# Reading a DUF4143 interface, one mutant at a time

A lone cysteine, the only one in the target sequence, sits among the helices and loops of a site on a bacterial DUF4143 domain-containing protein. Here we vary a 63-residue, two-helix minibinder against that protein. Every effect on binding is judged from computed structures of the complex, and neither structures nor outcomes are measured.

Target sequence: MPVPTTIAAYDAFILYPAHRYDIKGKRILKQEKKYYAVDLGMRRILCSNNVRDIGRLLENVVFLELMRREGDVYVGQSSGGEIDFVTNGPGGRRYYQVSESVHDSATLDRELSSLRAVRDNYPKTLITLDDERPYSHEDIRQVYALDWLLNEDHKKQ

Starting binder: DLENLIKLIDEYKEIQQEVIEELEEKEKKGEISKNQKTILNLVKAFKKIYKRIKKQLEEKLKQ

This is the structural model for those sequences.
């Protein structure tokens, strides 16, 4: 049975730091531990100034927005590795890779290679925090994450 | 359980607001780092997205 798209994936991203934190206490106060873990995880990421967690936060936010827009969100598996998100919404199938930055060429090549390994013509989008004009690497569109997240008319593009 | 998820989103919103207020205060003092500014913008977007999700969940409860 596939993992429920909304709650299981939401728990995985929000609870990943908190799940490791909560494993030993889970049996005692299940409902309160889950709520505390979400609170502690978010506060820890945002208050610690730990820049390594910005990418994880971005992936979480993109996942939640895709779930809202498209409904069905999956982690894709291809011969080139994982695809961060695959959706099958009303407009058809779409593929997304999310990275904090692709200014490093090795990182850019890796993200593009993952998407190119999917050998079909469905739209492929690379979402980053690189605050630059949208542009394309051949058939792969790169967009600024905050523009993508906050534009409710995104489907028109 | 949709009602419990909605309640969790409401409580999480308070934490997001505390983070926003703390980082905006640092920004006014000129003490905010570039990474902290990025976090501030992401939490603001996150707050808006959670608000949208809550609305969608509330509509599902009526069905």
């Amino acid at each position: 049975m596939p993992v429920p798209t909304t709650i299981a994936a939401y728990d995985a991203f929000i609870l990943y730091p908190a799940h490791r934190y909560d494993i030993k206490g889970k049996r005692i106060l299940k409902q309160e531990k889950k709520y505390y873990a979400v609170d502690l995880g978010m506060r820890r990421i945002l208050c610690s100034n730990n820049v390594r967690d910005i990418g994880r936060l971005l992936e979480n936010v993109v996942f939640l927005e895709l779930m809202r827009r498209e409904g069905d969100v999956y982690v894709g598996q291809s011969s080139g590795g994982e695809i961060d998100f695959v959706t099958n919404g009303p407009g058809g199938r779409r593929y997304y890779q999310v990275s904090e930055s692709v200014h490093d060429s090795a990182t850019l090549d890796r993200e593009l290679s993952s998407l190119r390994a999917v050998r079909d013509n469905y739209p492929k989008t690379l979402i980053t925090l690189d605050d630059e004009r949208p542009y394309s690497h051949e058939d792969i569109r790169q967009v600024y994450a905050l523009d993508w997240l906050l534009n409710e008319d995104h489907k028109k593009q | 359980d949709l009602e419990n998820l909605i309640k969790l989103i409401d409580e999480y919103k308070e934490i997001q607001q505390e983070v926003i207020e703390e980082l905006e205060e640092k920004e006014k003092k000129g003490e905010i780092s570039k990474n902290q500014k990025t976090i501030l913008n992401l939490v603001k977007a996150f707050k808006k997205i959670y608000k949208r999700i809550k609305k969608q969940l509330e509509e599902k409860l009526k069905q």

Each mutant is compared with the parent sequence, meaning the best design so far. Residues belong to the binder unless marked as the target's.

## 1. Position 11

Q: What does E to D at position 11, in helix 1, do?

A: Little difference is expected. The parent sequence has no reliable placement on the target, and the shorter acid makes no lasting contact.

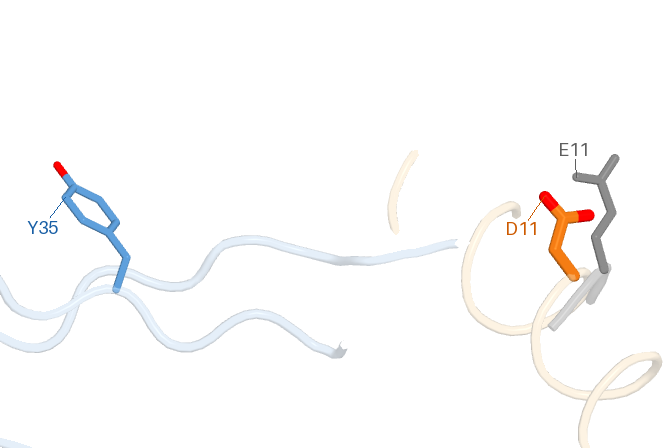
E to D at position 11 near target Y35, with the old side chain gray, the new one orange and target residues blue. Throughout, dashed lines are the polar contacts of just the one model drawn; only those that persist from model to model count as bonds in the text.

## 2. Position 15

Q: How about I to L at position 15, also in helix 1?

A: This is predicted to be neutral. Neither hydrophobic shape gives a dependable model of the complex, so there are no contacts to compare.

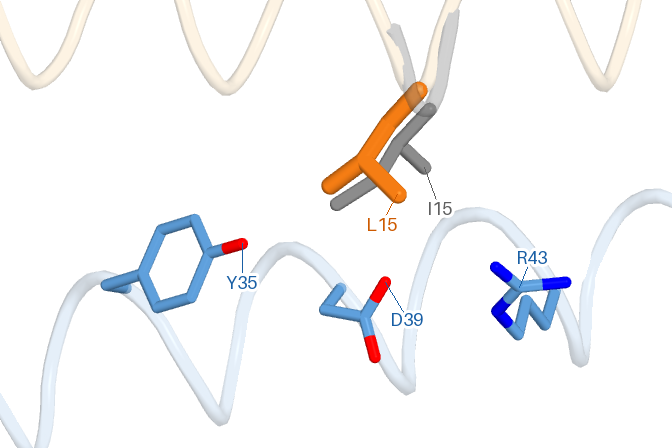
I to L at position 15, with target Y35, D39 and R43.

## 3. Position 46

Q: What follows from F to E at position 46, in helix 2?

A: It is expected to help greatly, and this mutant becomes the parent sequence. The binder now takes a defined position, with E46 against target V61 and L64. Those hydrophobic partners do not explain a preference for an acid. Perhaps the ring is too bulky, while glutamate's slimmer stem fits.

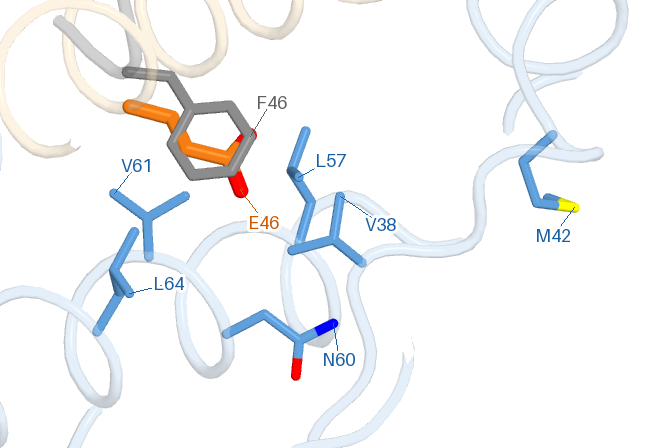
F to E at position 46, with target V38, M42, L57, N60, V61 and L64.

## 4. Positions 48 and 49

Q: What if helix 2 takes K to Y at position 48 and I to V at position 49?

A: The prediction holds steady. Y48 keeps lysine's contact with target L150 and adds a hydrogen bond to target E152, while V49 still meets target L64 and E65. Losses elsewhere, including R52's hydrogen bond to the target L150 backbone, may offset the gain.

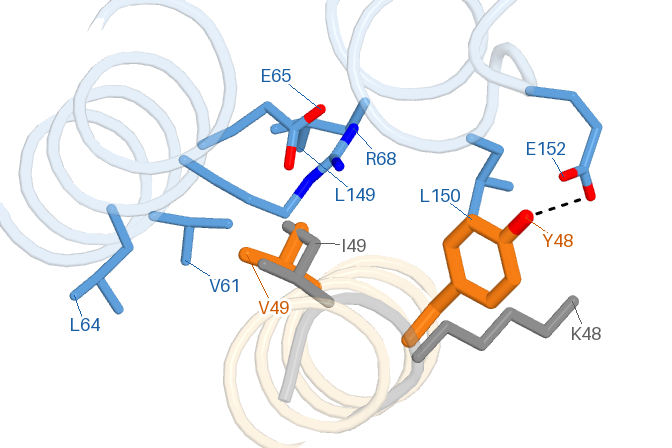
K to Y at position 48 and I to V at position 49, with target residues including L64, E65, L150 and E152.

## 5. Position 49

Q: And I to V at position 49 alone?

A: No real effect is expected. Valine reaches target L64 and E65 just as isoleucine does, suggesting that the extra carbon is dispensable.

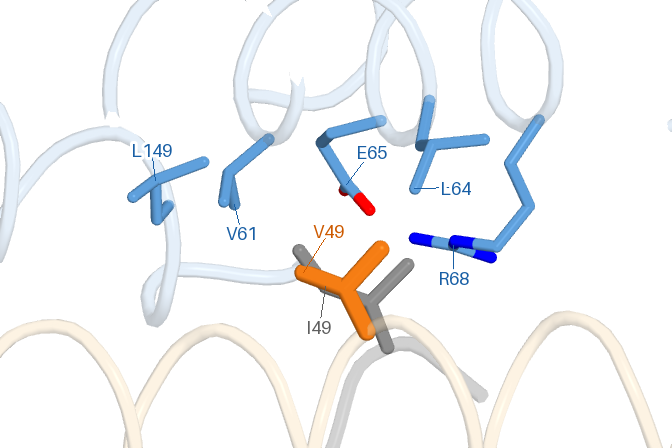
I to V at position 49, with target V61, L64, E65, R68 and L149.

## 6. Positions 60 and 62

Q: What comes of K to A at positions 60 and 62, at the end of helix 2?

A: Predicted binding stays level. K60 only grazes target T5, while K62 and both alanines lack steady partners, so there seems little to lose.

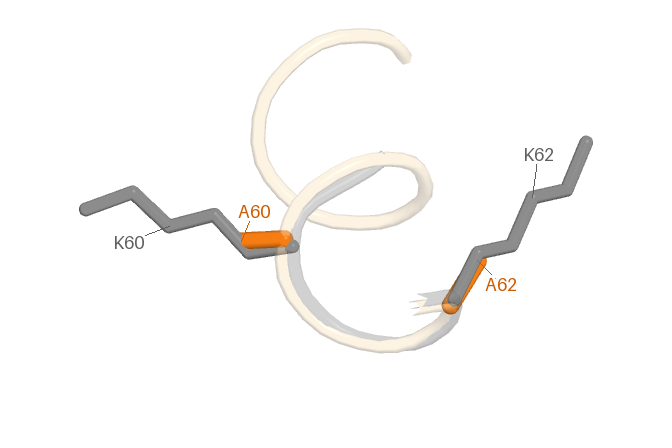
K to A at positions 60 and 62, with the old binder overlaid on the new pose and no target residue close enough to draw.

## 7. Position 35

Q: How does N to L at position 35, early in helix 2, fare?

A: It is expected to hurt badly. N35 rests on target I54, whereas leucine meets target V51 instead. The small polar residue may fit better, though the contacts hardly explain so large a loss.

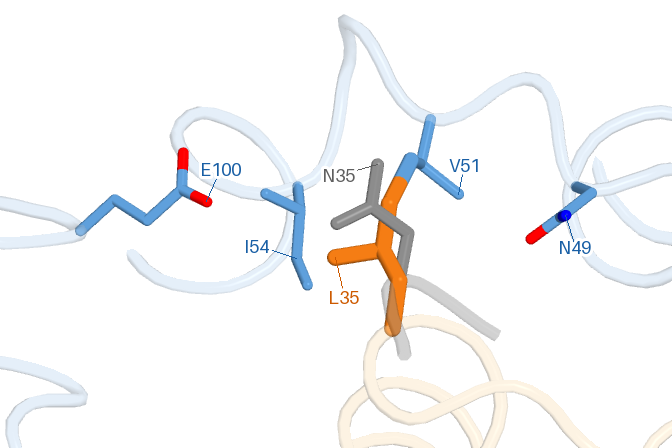
N to L at position 35, with target N49, V51, I54 and E100.

## 8. Positions 39 and 42

Q: What about I to V at position 39 with L to R at position 42, both in helix 2?

A: Together they are expected to hurt severely. In the parent sequence, I39 nestles among target L46, V51, I54 and L57, and L42 lies against target L57, L58 and L129. The mutant has no reliable placement. A charge in this oily patch is a plausible cause, but the smaller valine could contribute.

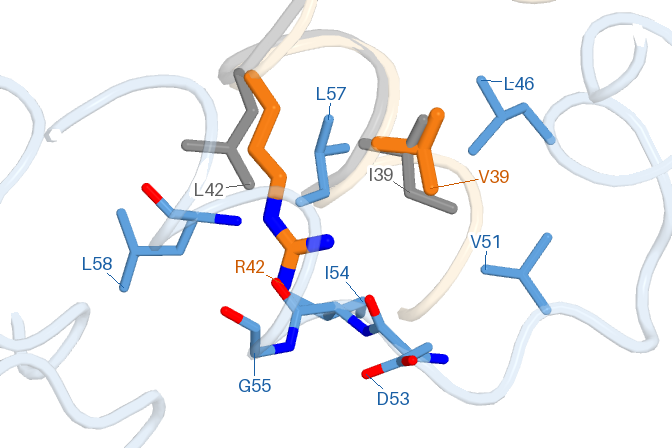
I to V at position 39 and L to R at position 42, overlaid on the earlier pose, with target residues including L46, I54, L57 and L58.

## 9. Positions 46 and 52

Q: What happens in helix 2 with E to Q at position 46 and R to K at position 52?

A: The pair is expected to hurt. The binder shifts, and Q46 keeps target V61 but loses target L64. R52 forms a salt bridge with target E65 and hydrogen bonds to the backbone of target L149 and L150. Lysine, with fewer hydrogen-bond donors, loses these yet stays near the positive target R68. Either change could be responsible.

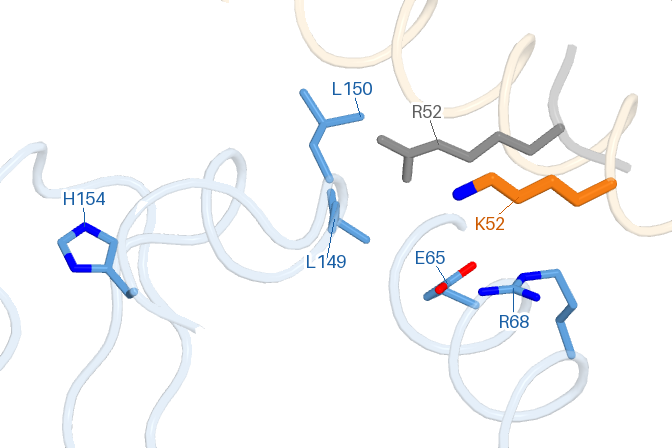
R to K at position 52, with target E65, R68, L149, L150 and H154.

## 10. Position 42

Q: Where does L to F at position 42 lead?

A: This change is expected to hurt a great deal. The ring gains target I54 and V61 and loses target L129. The binder moves, parting N35 and T38 from target I54, and N41 from target L146. Extra bulk probably displaces the helix.

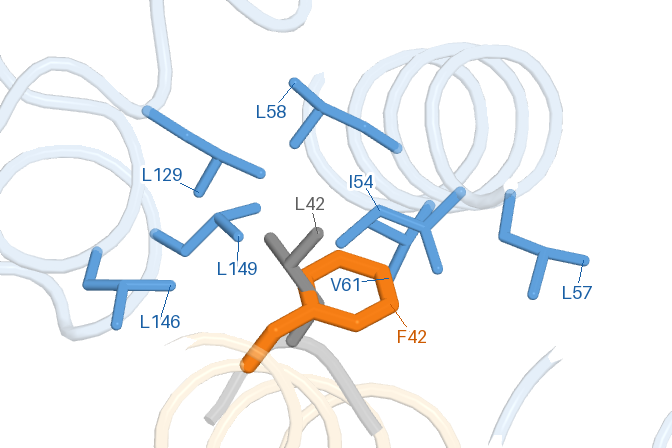
L to F at position 42, with target residues including I54, L57, L58, V61 and L129.

## 11. Positions 22 and 50

Q: What of E to A at position 22, in helix 1, plus Y to F at position 50, in helix 2?

A: They are expected to be roughly neutral. E22's contact with target C47 gives way to alanine's faint brush with target L46. F50 still leans on target L64, a contact that apparently needs no hydroxyl.

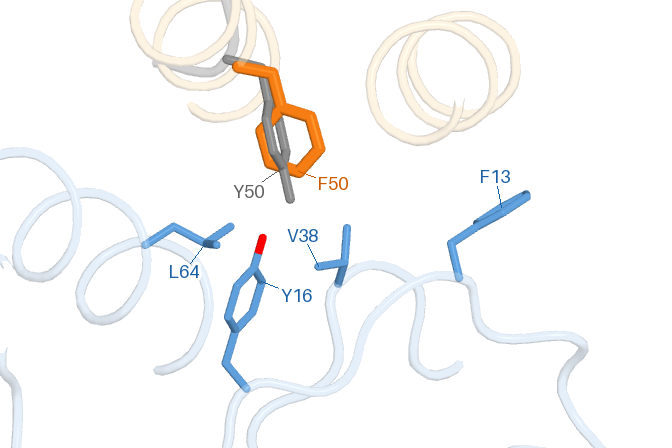
Y to F at position 50, with target F13, Y16, V38 and L64.

## 12. Positions 42 and 48

Q: How does L to F at position 42 behave alongside K to L at position 48?

A: The combination is expected to hurt heavily. L48 reaches target L149 as well as L150, and F42 retains target L129 this time. Yet the binder again shifts, losing the same N35, T38 and N41 contacts, which points to the ring.

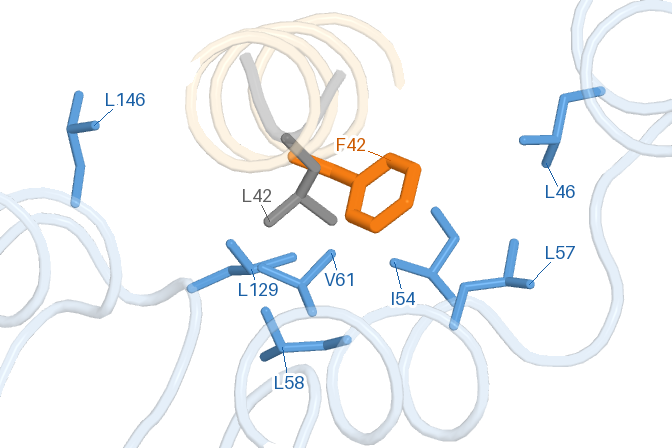
L to F at position 42, with target residues including I54, L57, L58, V61 and L129.

## 13. Position 5

Q: What does L to Q at position 5, early in helix 1, bring?

A: It is expected to help, and it joins the parent sequence. L5 touches target A8, while glutamine has no steady partner. A polar residue may suit a partly exposed spot, but the contacts do not explain the gain.

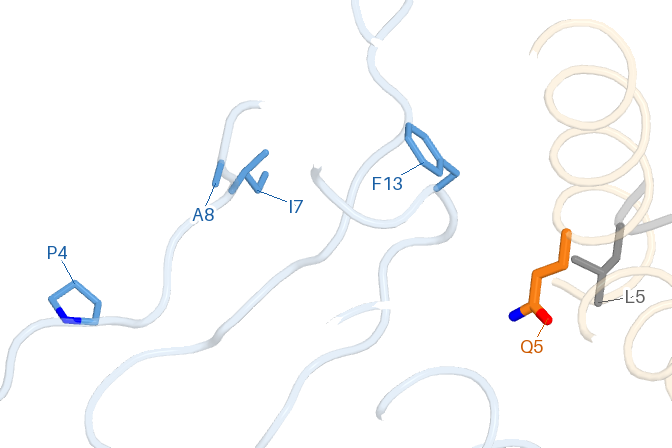
L to Q at position 5, with target P4, I7, A8 and F13.

## 14. Position 50

Q: How does Y to H at position 50 compare?

A: The two are predicted to be about equal. Tyrosine touches target I14 and L64. Histidine keeps the latter and hydrogen bonds to target Y16, apparently an even trade.

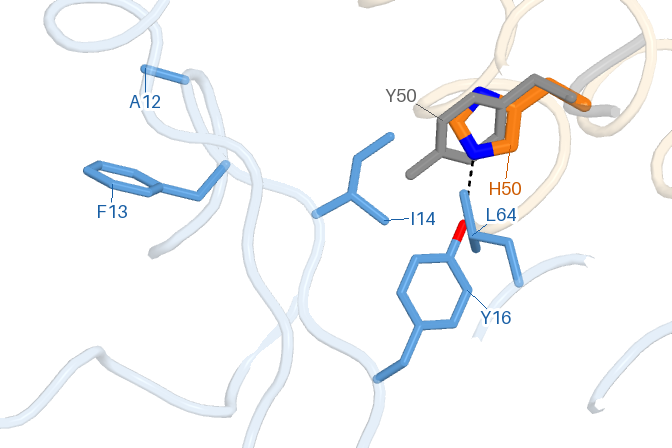
Y to H at position 50, with target A12, F13, I14, Y16 and L64.

## 15. Positions 12 and 48

Q: What results from Y to Q at position 12, in helix 1, with K to V at position 48?

A: Together they are expected to help, and both enter the parent sequence. Y12 has no stable contact, but Q12 settles against target A37 and V38, hydrogen bonding to the latter's backbone. V48 sits against target L150, which lysine only skims. An amide suits an open loop backbone and valine suits leucine, so either could account for the gain.

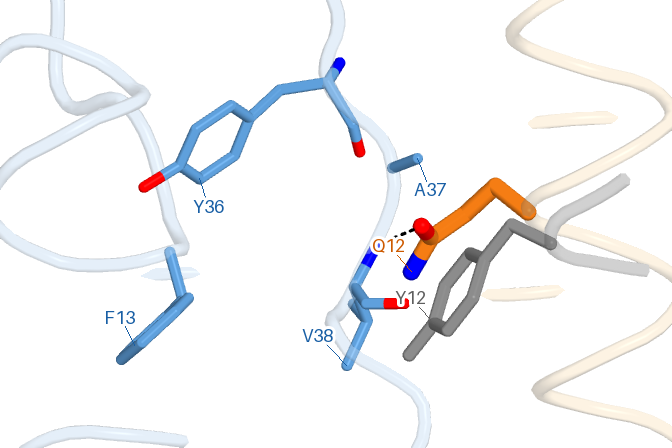
Y to Q at position 12, with target F13, Y36, A37 and V38.

## 16. Position 50

Q: What is the effect of Y to W at position 50?

A: It is expected neither to help nor to hurt. The larger ring keeps target L64 and adds target Y16 and V38. Meanwhile I15, E18 and V19 lose packing contacts, perhaps cancelling the benefit.

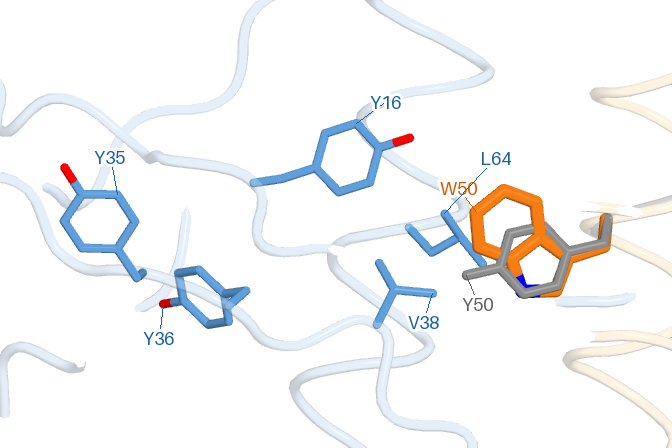
Y to W at position 50, with target Y16, Y35, Y36, V38 and L64.

## 17. Positions 9 and 12

Q: What if helix 1 takes I to W at position 9 and Q to A at position 12?

A: These changes are expected to hurt. Unlike I9, W9 reaches target Y16, V38 and L64. But alanine loses glutamine's hydrogen bond to the target V38 backbone, and I15, E18 and V19 again lose packing. The missing bond may matter, though neither change is tested alone.

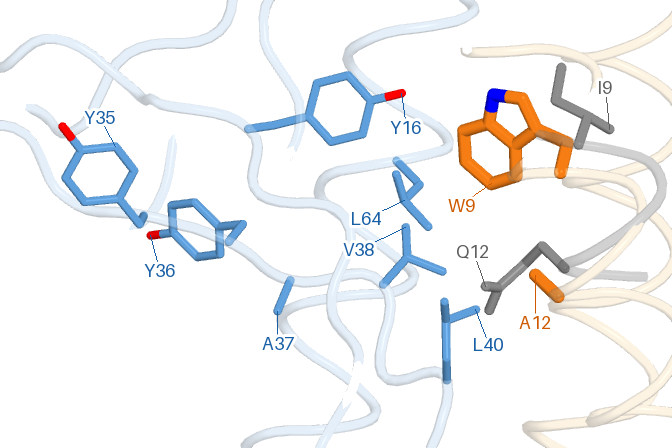
I to W at position 9 and Q to A at position 12, with target residues including Y16, A37, V38, L40 and L64.

## What this target wants

The best design is mutant 15, predicted to bind far better than the start. It carries L to Q at position 5, Y to Q at position 12, F to E at position 46 and K to V at position 48.

Final binder: DLENQIKLIDEQKEIQQEVIEELEEKEKKGEISKNQKTILNLVKAEKVIYKRIKKQLEEKLKQ

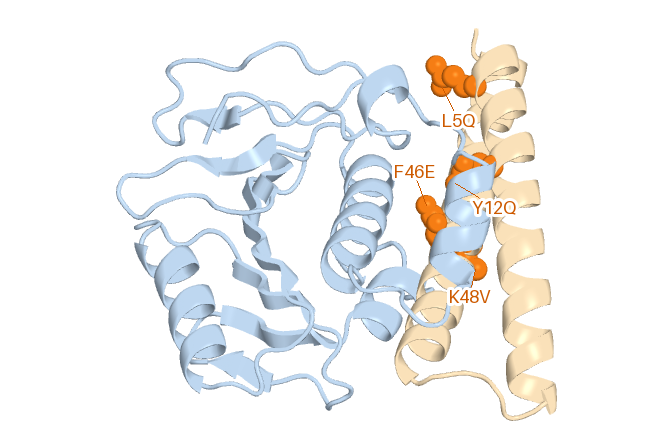
The final complex, with the target pale blue, the binder pale orange and side chains that differ from the start as orange spheres.

The predictions favor aliphatic side chains along helix 2: I39 and L42 on the patch around target L57, valine at 48 on target L150, and isoleucine or valine at 49 on target L64. Position 46 favors glutamate over phenylalanine, while position 50 accepts every aromatic ring tried.

Around that core, the favored design is polar. It has glutamine at 5, N35 beside target I54, Q12 bonding to the target V38 backbone, and R52 pairing with target E65. E18 and E22 form salt bridges with target R43, and V19 and L23 cover the lone cysteine, target C47.

The predictions argue against phenylalanine at 42 or 46 and leucine at 35. From paired changes only, they also caution against arginine at 42 and against giving up Q12 or R52. Added contacts are no sure gain when they cost existing ones.